The target is a DsrE family protein.

Target sequence: MEKRVFVKFVSEPRNDTLKSIVGLACAAQAIADGHRVSVFFAAAGTRLLDPGYIEELDAEMDSESKMVAGFMESLISSATLYCSFASVMATLGHSEGDGGLIVPDDQIEWSGPPGVIALATDSDVQLTY

Starting minibinder: SNEILAKMSPKQLEFLEFVIEMLDPKIGLLSEDDFVEKMMDIGVSEKNAEKWYEVYVDFFLAQ

All the structures and binding effects described here are computational predictions, not measurements.

The starting design is our first template, and the first step is V44H. It yields a binder predicted to grip the target less firmly. A small hydrophobic side chain in a loop becomes larger and more polar, but neither version docks convincingly, so contacts cannot explain the drop.

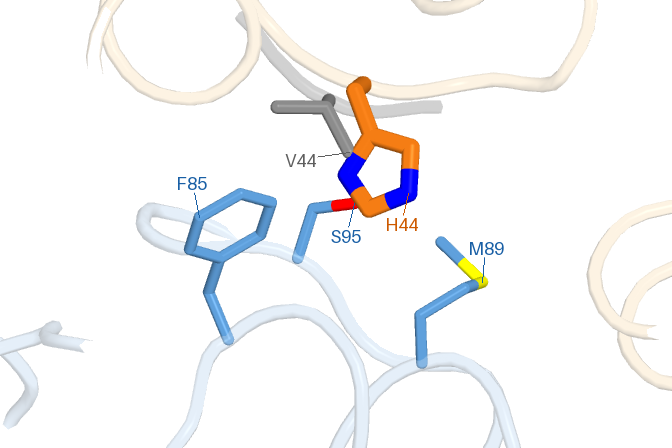
V44H near target F85, M89 and S95, with the old binder overlaid on the new pose (old side chain gray, new one orange, target residues blue). The close-ups each come from a single predicted structure, whose polar contacts are dashed; only those that persist from model to model count as bonds in the text.

Given F15N, the model expects diminished binding. The binder's second helix trades an aromatic ring for a small amide. Losing hydrophobic surface may be the cost, though there is no reliable complex to check this against.

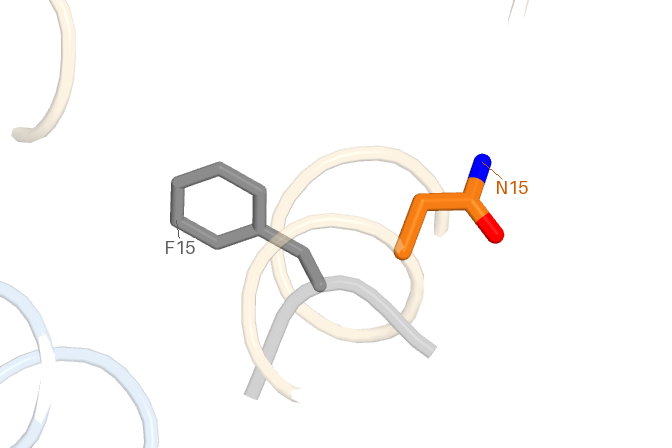
F15N, with the old binder overlaid on the new pose and no target residue near enough to draw.

M39D is expected to weaken binding. Aspartate brings a charge to the third helix and is a poorer helix former than methionine. Either could matter, but the binder's placement is uncertain before and after.

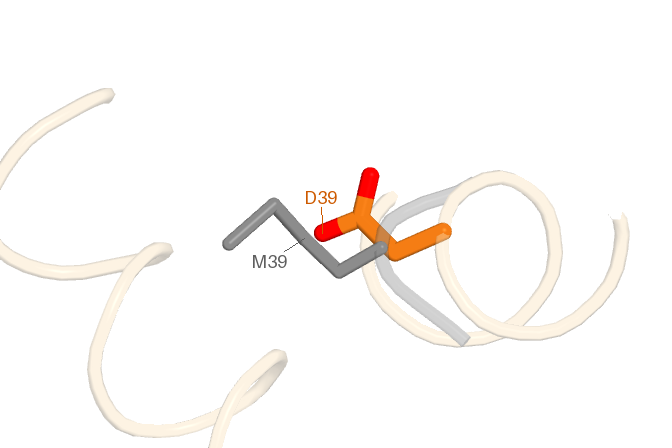
M39D, with the old binder overlaid on the new pose and no target residue within drawing range.

Under the M8I variant, the predicted interaction is disfavoured. A flexible side chain in a loop becomes a stiffer, branched one, again without a trustworthy pose to interpret. The starting design remains the template.

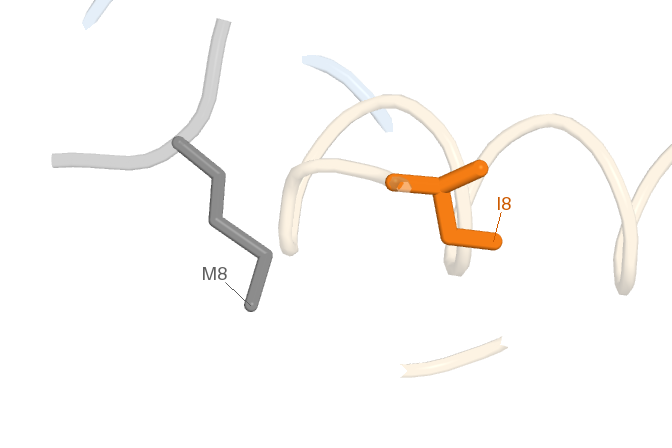
M8I, with the old binder overlaid on the new pose and no target residue close enough to show.

F59M yields a binder predicted to grip the target far more firmly, and it becomes the template. There is now a well-defined complex, in which M59, on the binder's fourth helix, rests against target L18, K19 and V22. Leucine, valine and the carbon stem of lysine offer a greasy surface, and a flexible methionine plausibly settles onto it more easily than a rigid ring.

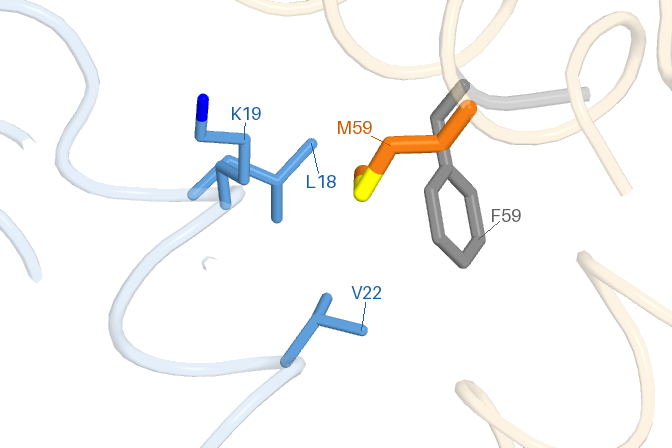
F59M beside target L18, K19 and V22, with the old binder overlaid on the new pose.

Given S1N, the model expects essentially unaltered binding. At the binder's N-terminus, serine only grazes target I31 and A32, while asparagine leans on A32 and makes a hydrogen bond with it. That bond joins the two backbones, so it needs no particular side chain. The template keeps its serine.

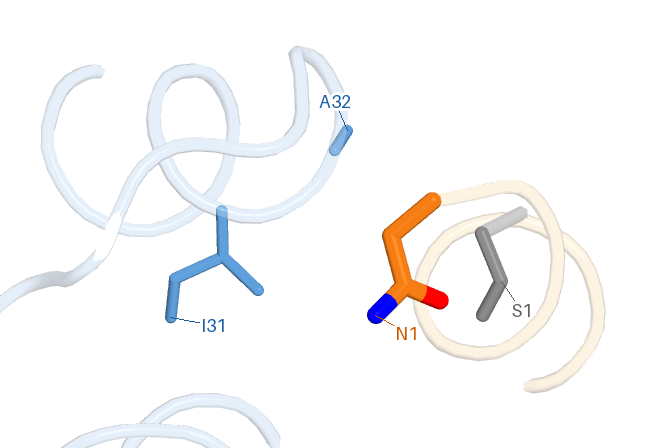
S1N beside target I31 and A32.

V19Y is expected to weaken binding severely. In the template, V19 on the second helix sits against target V22; with tyrosine, the binder no longer docks with any certainty. The likely trouble is size, since a spot where two valines meet may have little room for a phenol ring.

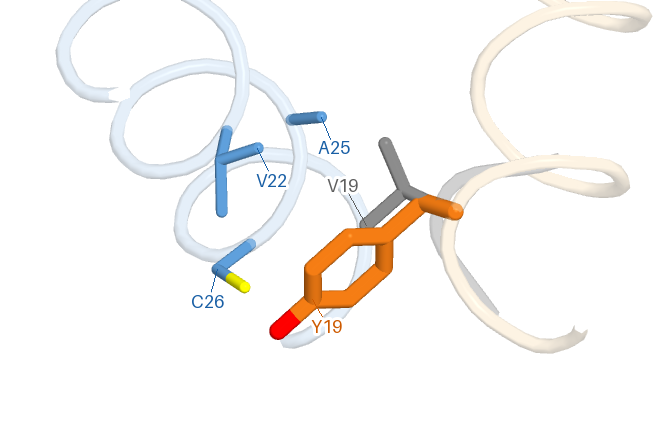
V19Y with target V22, A25 and C26.

Under the F35D variant, the predicted interaction is strongly disfavoured. F35 reaches from the binder's third helix to target L18, and with aspartate the complex loses its definition. A short, charged side chain is a poor partner for leucine, and removing the ring may also loosen the binder's own fold.

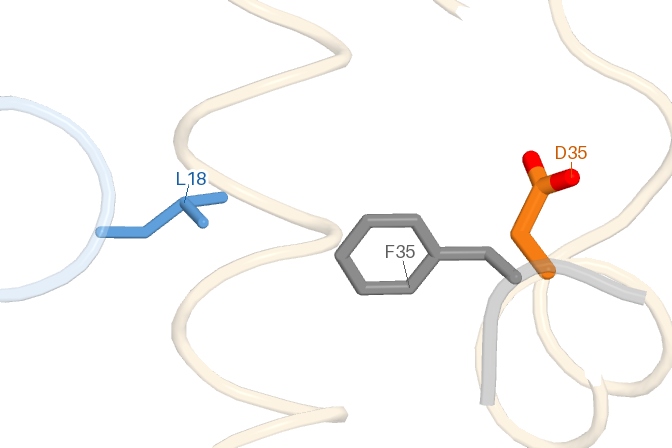
F35D near target L18, with the variant overlaid on the earlier design's pose.

M59Q yields a binder predicted to hold the target far less firmly. The template's methionine lies across target L18, K19 and V22, whereas the glutamine variant has no dependable placement. The two side chains are similar in length and flexibility, which suggests that this patch needs hydrophobic character as well as reach.

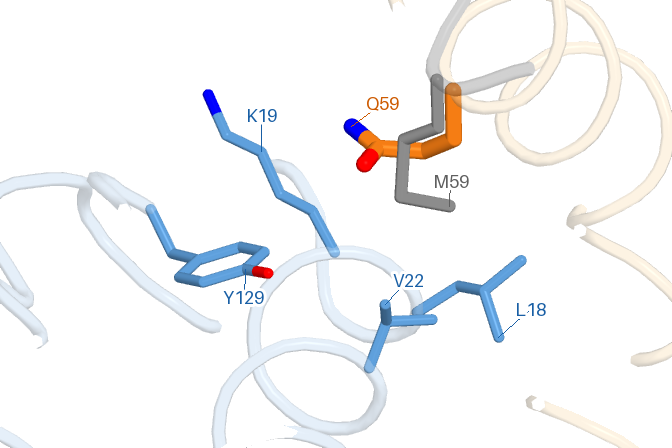
M59Q with target L18, K19, V22 and Y129.

Given K11M, the model expects diminished binding. K11, on the binder's second helix, touches target S65, and methionine extends that contact to target D62 and M67. Elsewhere, binder W52 picks up target I21, while binder M59 lets go of target L18. That loss may outweigh the gains, or lysine may simply be better suited to a polar edge with an aspartate nearby.

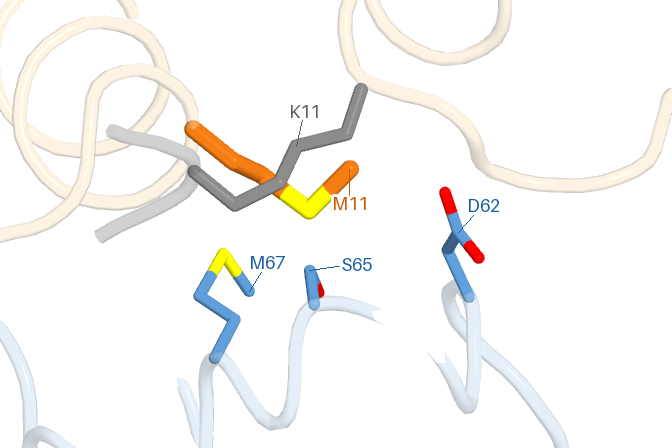
K11M with target D62, S65 and M67.

I20K is expected to improve binding, and it joins F59M in the template. Isoleucine, on the second helix, hardly reaches target Q29. Lysine lies against it, while binder L16 gives up its own contact with that glutamine. A long side chain with a charged tip plausibly suits this polar neighbour, and the surrounding water, better than a branched hydrocarbon does.

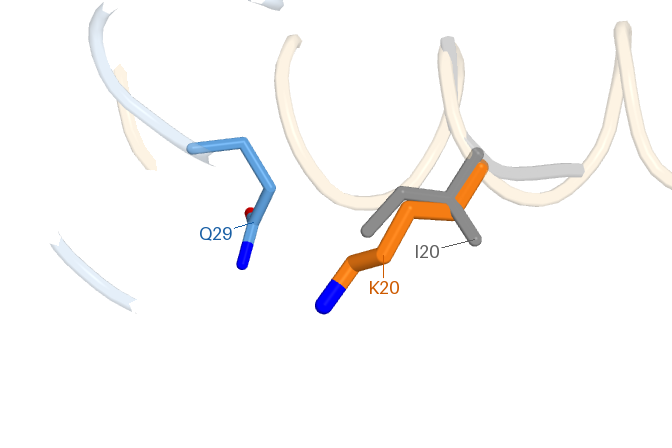
I20K beside target Q29.

Under the I4Y variant, the predicted interaction is disfavoured. I4, on the binder's first helix, nestles among target A28, I31, A32 and S74. Tyrosine keeps these neighbours and adds target S78. However, binder N2 loses its packing on target A32 and its hydrogen bond to that residue's backbone, and binder Q12 loses its hydrogen bond to target S74. The larger ring seems to prop this end of the binder away from the surface.

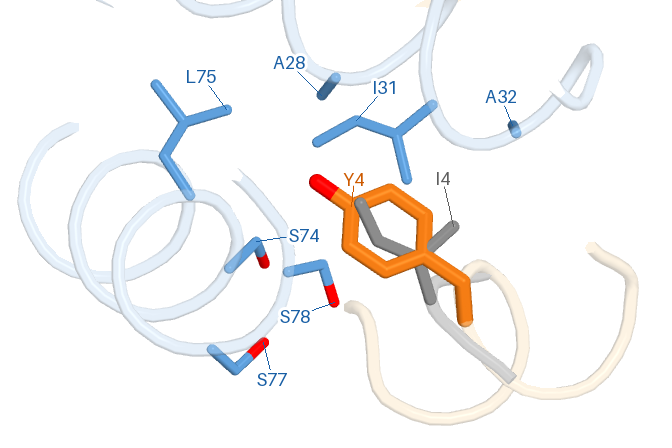
I4Y among target residues including A28, I31, A32, S74 and S78.

F15W yields a binder predicted to grip about as firmly as the template, so phenylalanine stays. Binder F15 occupies a broad hydrophobic patch made of target L18, I21, V22, A25, M61, M67 and F71. Tryptophan retains L18, I21, M67 and F71.

Around it, binder K11 gains target M67 and binder V19 gains target A25, while binder V44 loses target M61, and binder N48 and W52 lose their links to target E60. These shifts appear to cancel. Together with F15N, tried on the starting design, this suggests a preference for a large hydrophobic ring, with some latitude in shape.

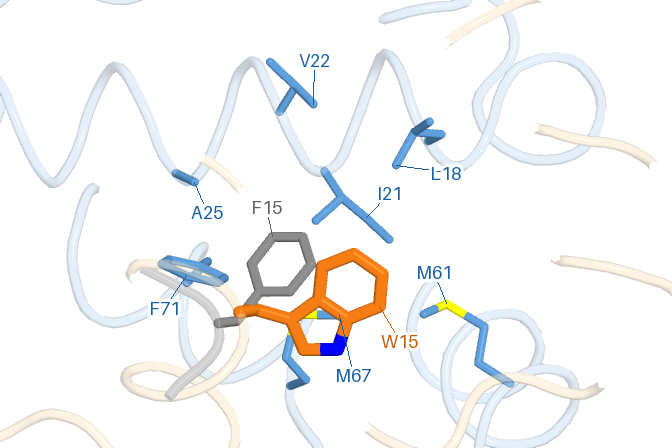
F15W with target L18, I21, V22, A25, M61, M67 and F71.

Given M59L, the model expects much the same binding, and the template keeps methionine. Leucine meets the same target residues, L18, K19 and V22. The pattern at this position points to a medium-sized, nonaromatic hydrophobe: methionine and leucine both serve, while phenylalanine is probably too bulky or rigid and glutamine too polar.

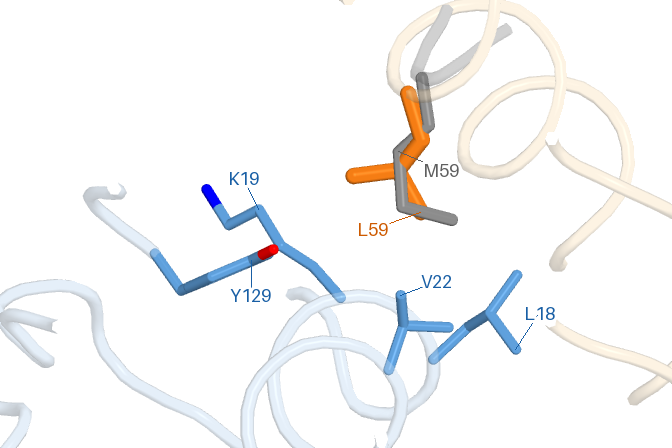
M59L with target L18, K19, V22 and Y129.

W52I is expected to weaken binding sharply. From the binder's fourth helix, tryptophan spans two stretches of the target, T17 and L18 on one side and E60 and M61 on the other. Isoleucine reaches only L18. Binder F15 and V44 also lose target M61, and binder K20 loses target Q29.

New contacts form from binder M22, S45 and N48 to target L18, D62 and M61, respectively, but do not make up the difference. The broad indole appears to act as a bridge that isoleucine is too small to replace.

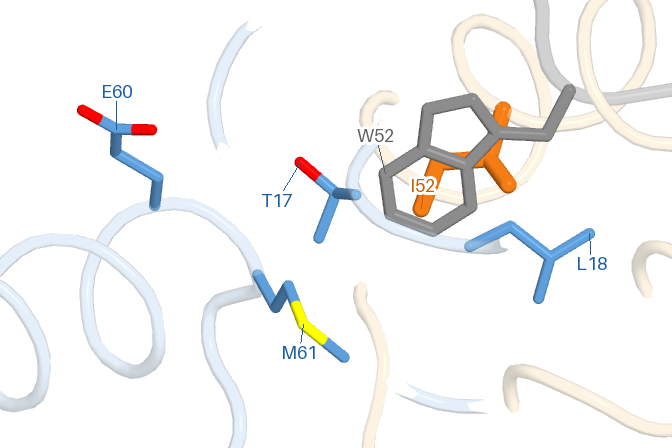
W52I with target T17, L18, E60 and M61.

Under the K20L variant, the predicted interaction is strongly disfavoured. Leucine still touches target Q29, and binder L16 regains it too. Farther off, binder N2 loses its packing and hydrogen bond with target A32, and binder Q12 loses its bond to target S74. Lysine outperforms both isoleucine and leucine here, consistent with a site that prefers a polar tip, though the local contacts do not explain so large a drop.

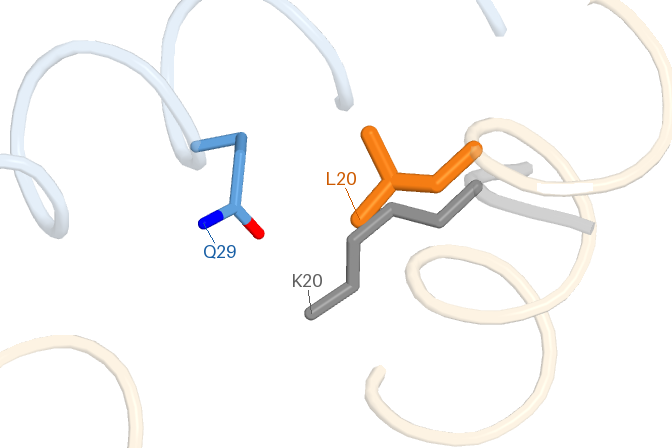
K20L beside target Q29.

V55S yields a binder predicted to grip more firmly, and it enters the template alongside I20K/F59M. Valine, on the fourth helix, presses against target D16 and L18. Serine exchanges that packing for a hydrogen bond to D16, and a hydroxyl is probably a better neighbour for the carboxylate than valine's methyl groups. Binder K20 loses target Q29 in this step, a hint that the lysine's value may not rest on that contact alone.

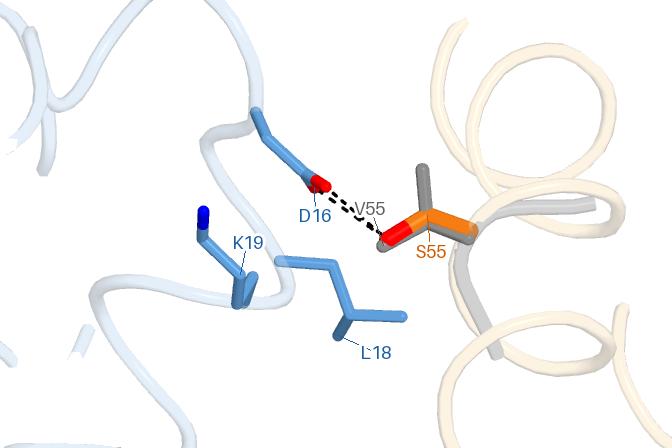
V55S with target D16, L18 and K19.

Given L16N, the model expects diminished binding. L16, on the binder's second helix, covers target A25 and F71. Asparagine keeps F71 and forms a hydrogen bond to target Q29, but gives up A25. Binder K20 returns to target Q29, while binder M8 comes away from target F71. Here a new hydrogen bond apparently cannot pay for poorer coverage of a hydrophobic patch.

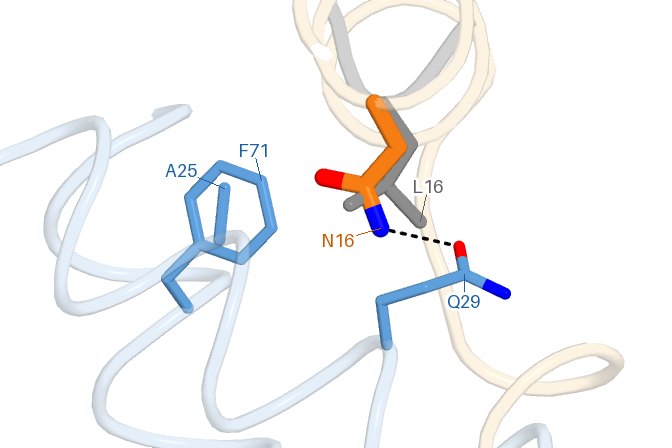
L16N with target A25, Q29 and F71.

M22L is expected to weaken binding. Binder M22, on the second helix, just brushes target V22, and leucine makes no consistent contact at all. Binder K11 gains target M67 as binder Q12 loses it, and binder K20 regains target Q29. These small rearrangements offer no clear explanation, and the template keeps methionine.

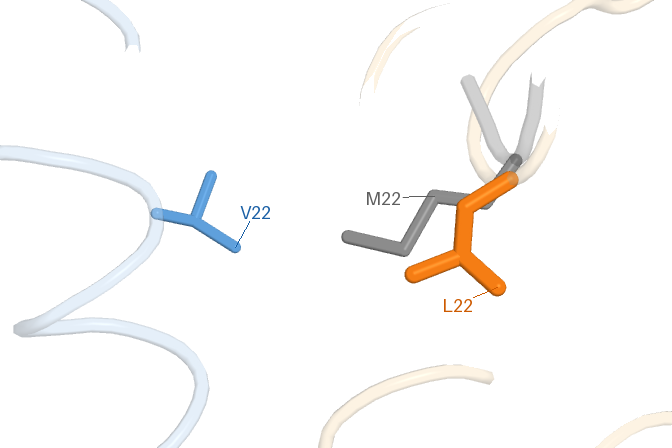
Binder substitution M22L near target V22.

The best design of the series is I20K/V55S/F59M, which has a confidently modelled interface and is predicted to bind far better than the start.

Final sequence: SNEILAKMSPKQLEFLEFVKEMLDPKIGLLSEDDFVEKMMDIGVSEKNAEKWYESYVDMFLAQ

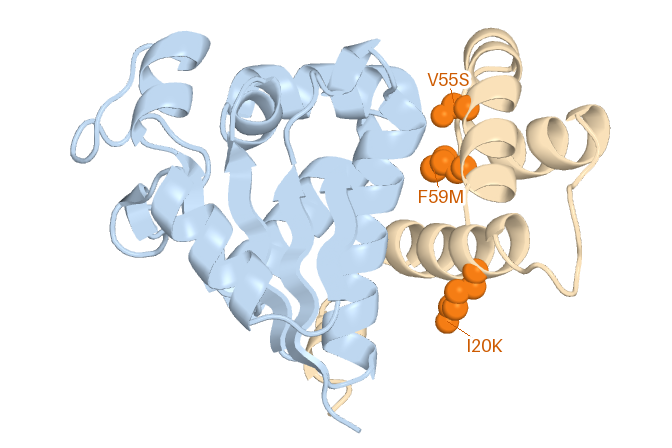
The whole final complex, with the target in pale blue, the binder in pale orange and the side chains of I20K/V55S/F59M as orange spheres.

For this target, the predictions favour a hydrophobic centre with well-matched polar edges. On the binder, that means an aromatic ring at position 15 for the patch around target I21, M67 and F71, with L16 and a compact V19 alongside. Binder F35 covers target L18, and W52 bridges from there to target E60 and M61. Position 59 wants methionine or leucine against target L18, K19 and V22, while position 4 suits isoleucine against target A28, I31 and A32.

At the edges, the predictions favour lysines at binder positions 11 and 20, and a serine at 55 to hydrogen bond with target D16. The best design also keeps hydrogen bonds from binder Q12 to target S74 and the G70 backbone, and from binder N48 to the target's E60 backbone, though neither binder residue is varied directly.

The substitutions to avoid, by these predictions, are bulky rings at binder positions 4, 19 and 59, polar replacements at 15, 16, 35 and 59, a small side chain at 52, and hydrophobic replacements for the lysines at 11 and 20.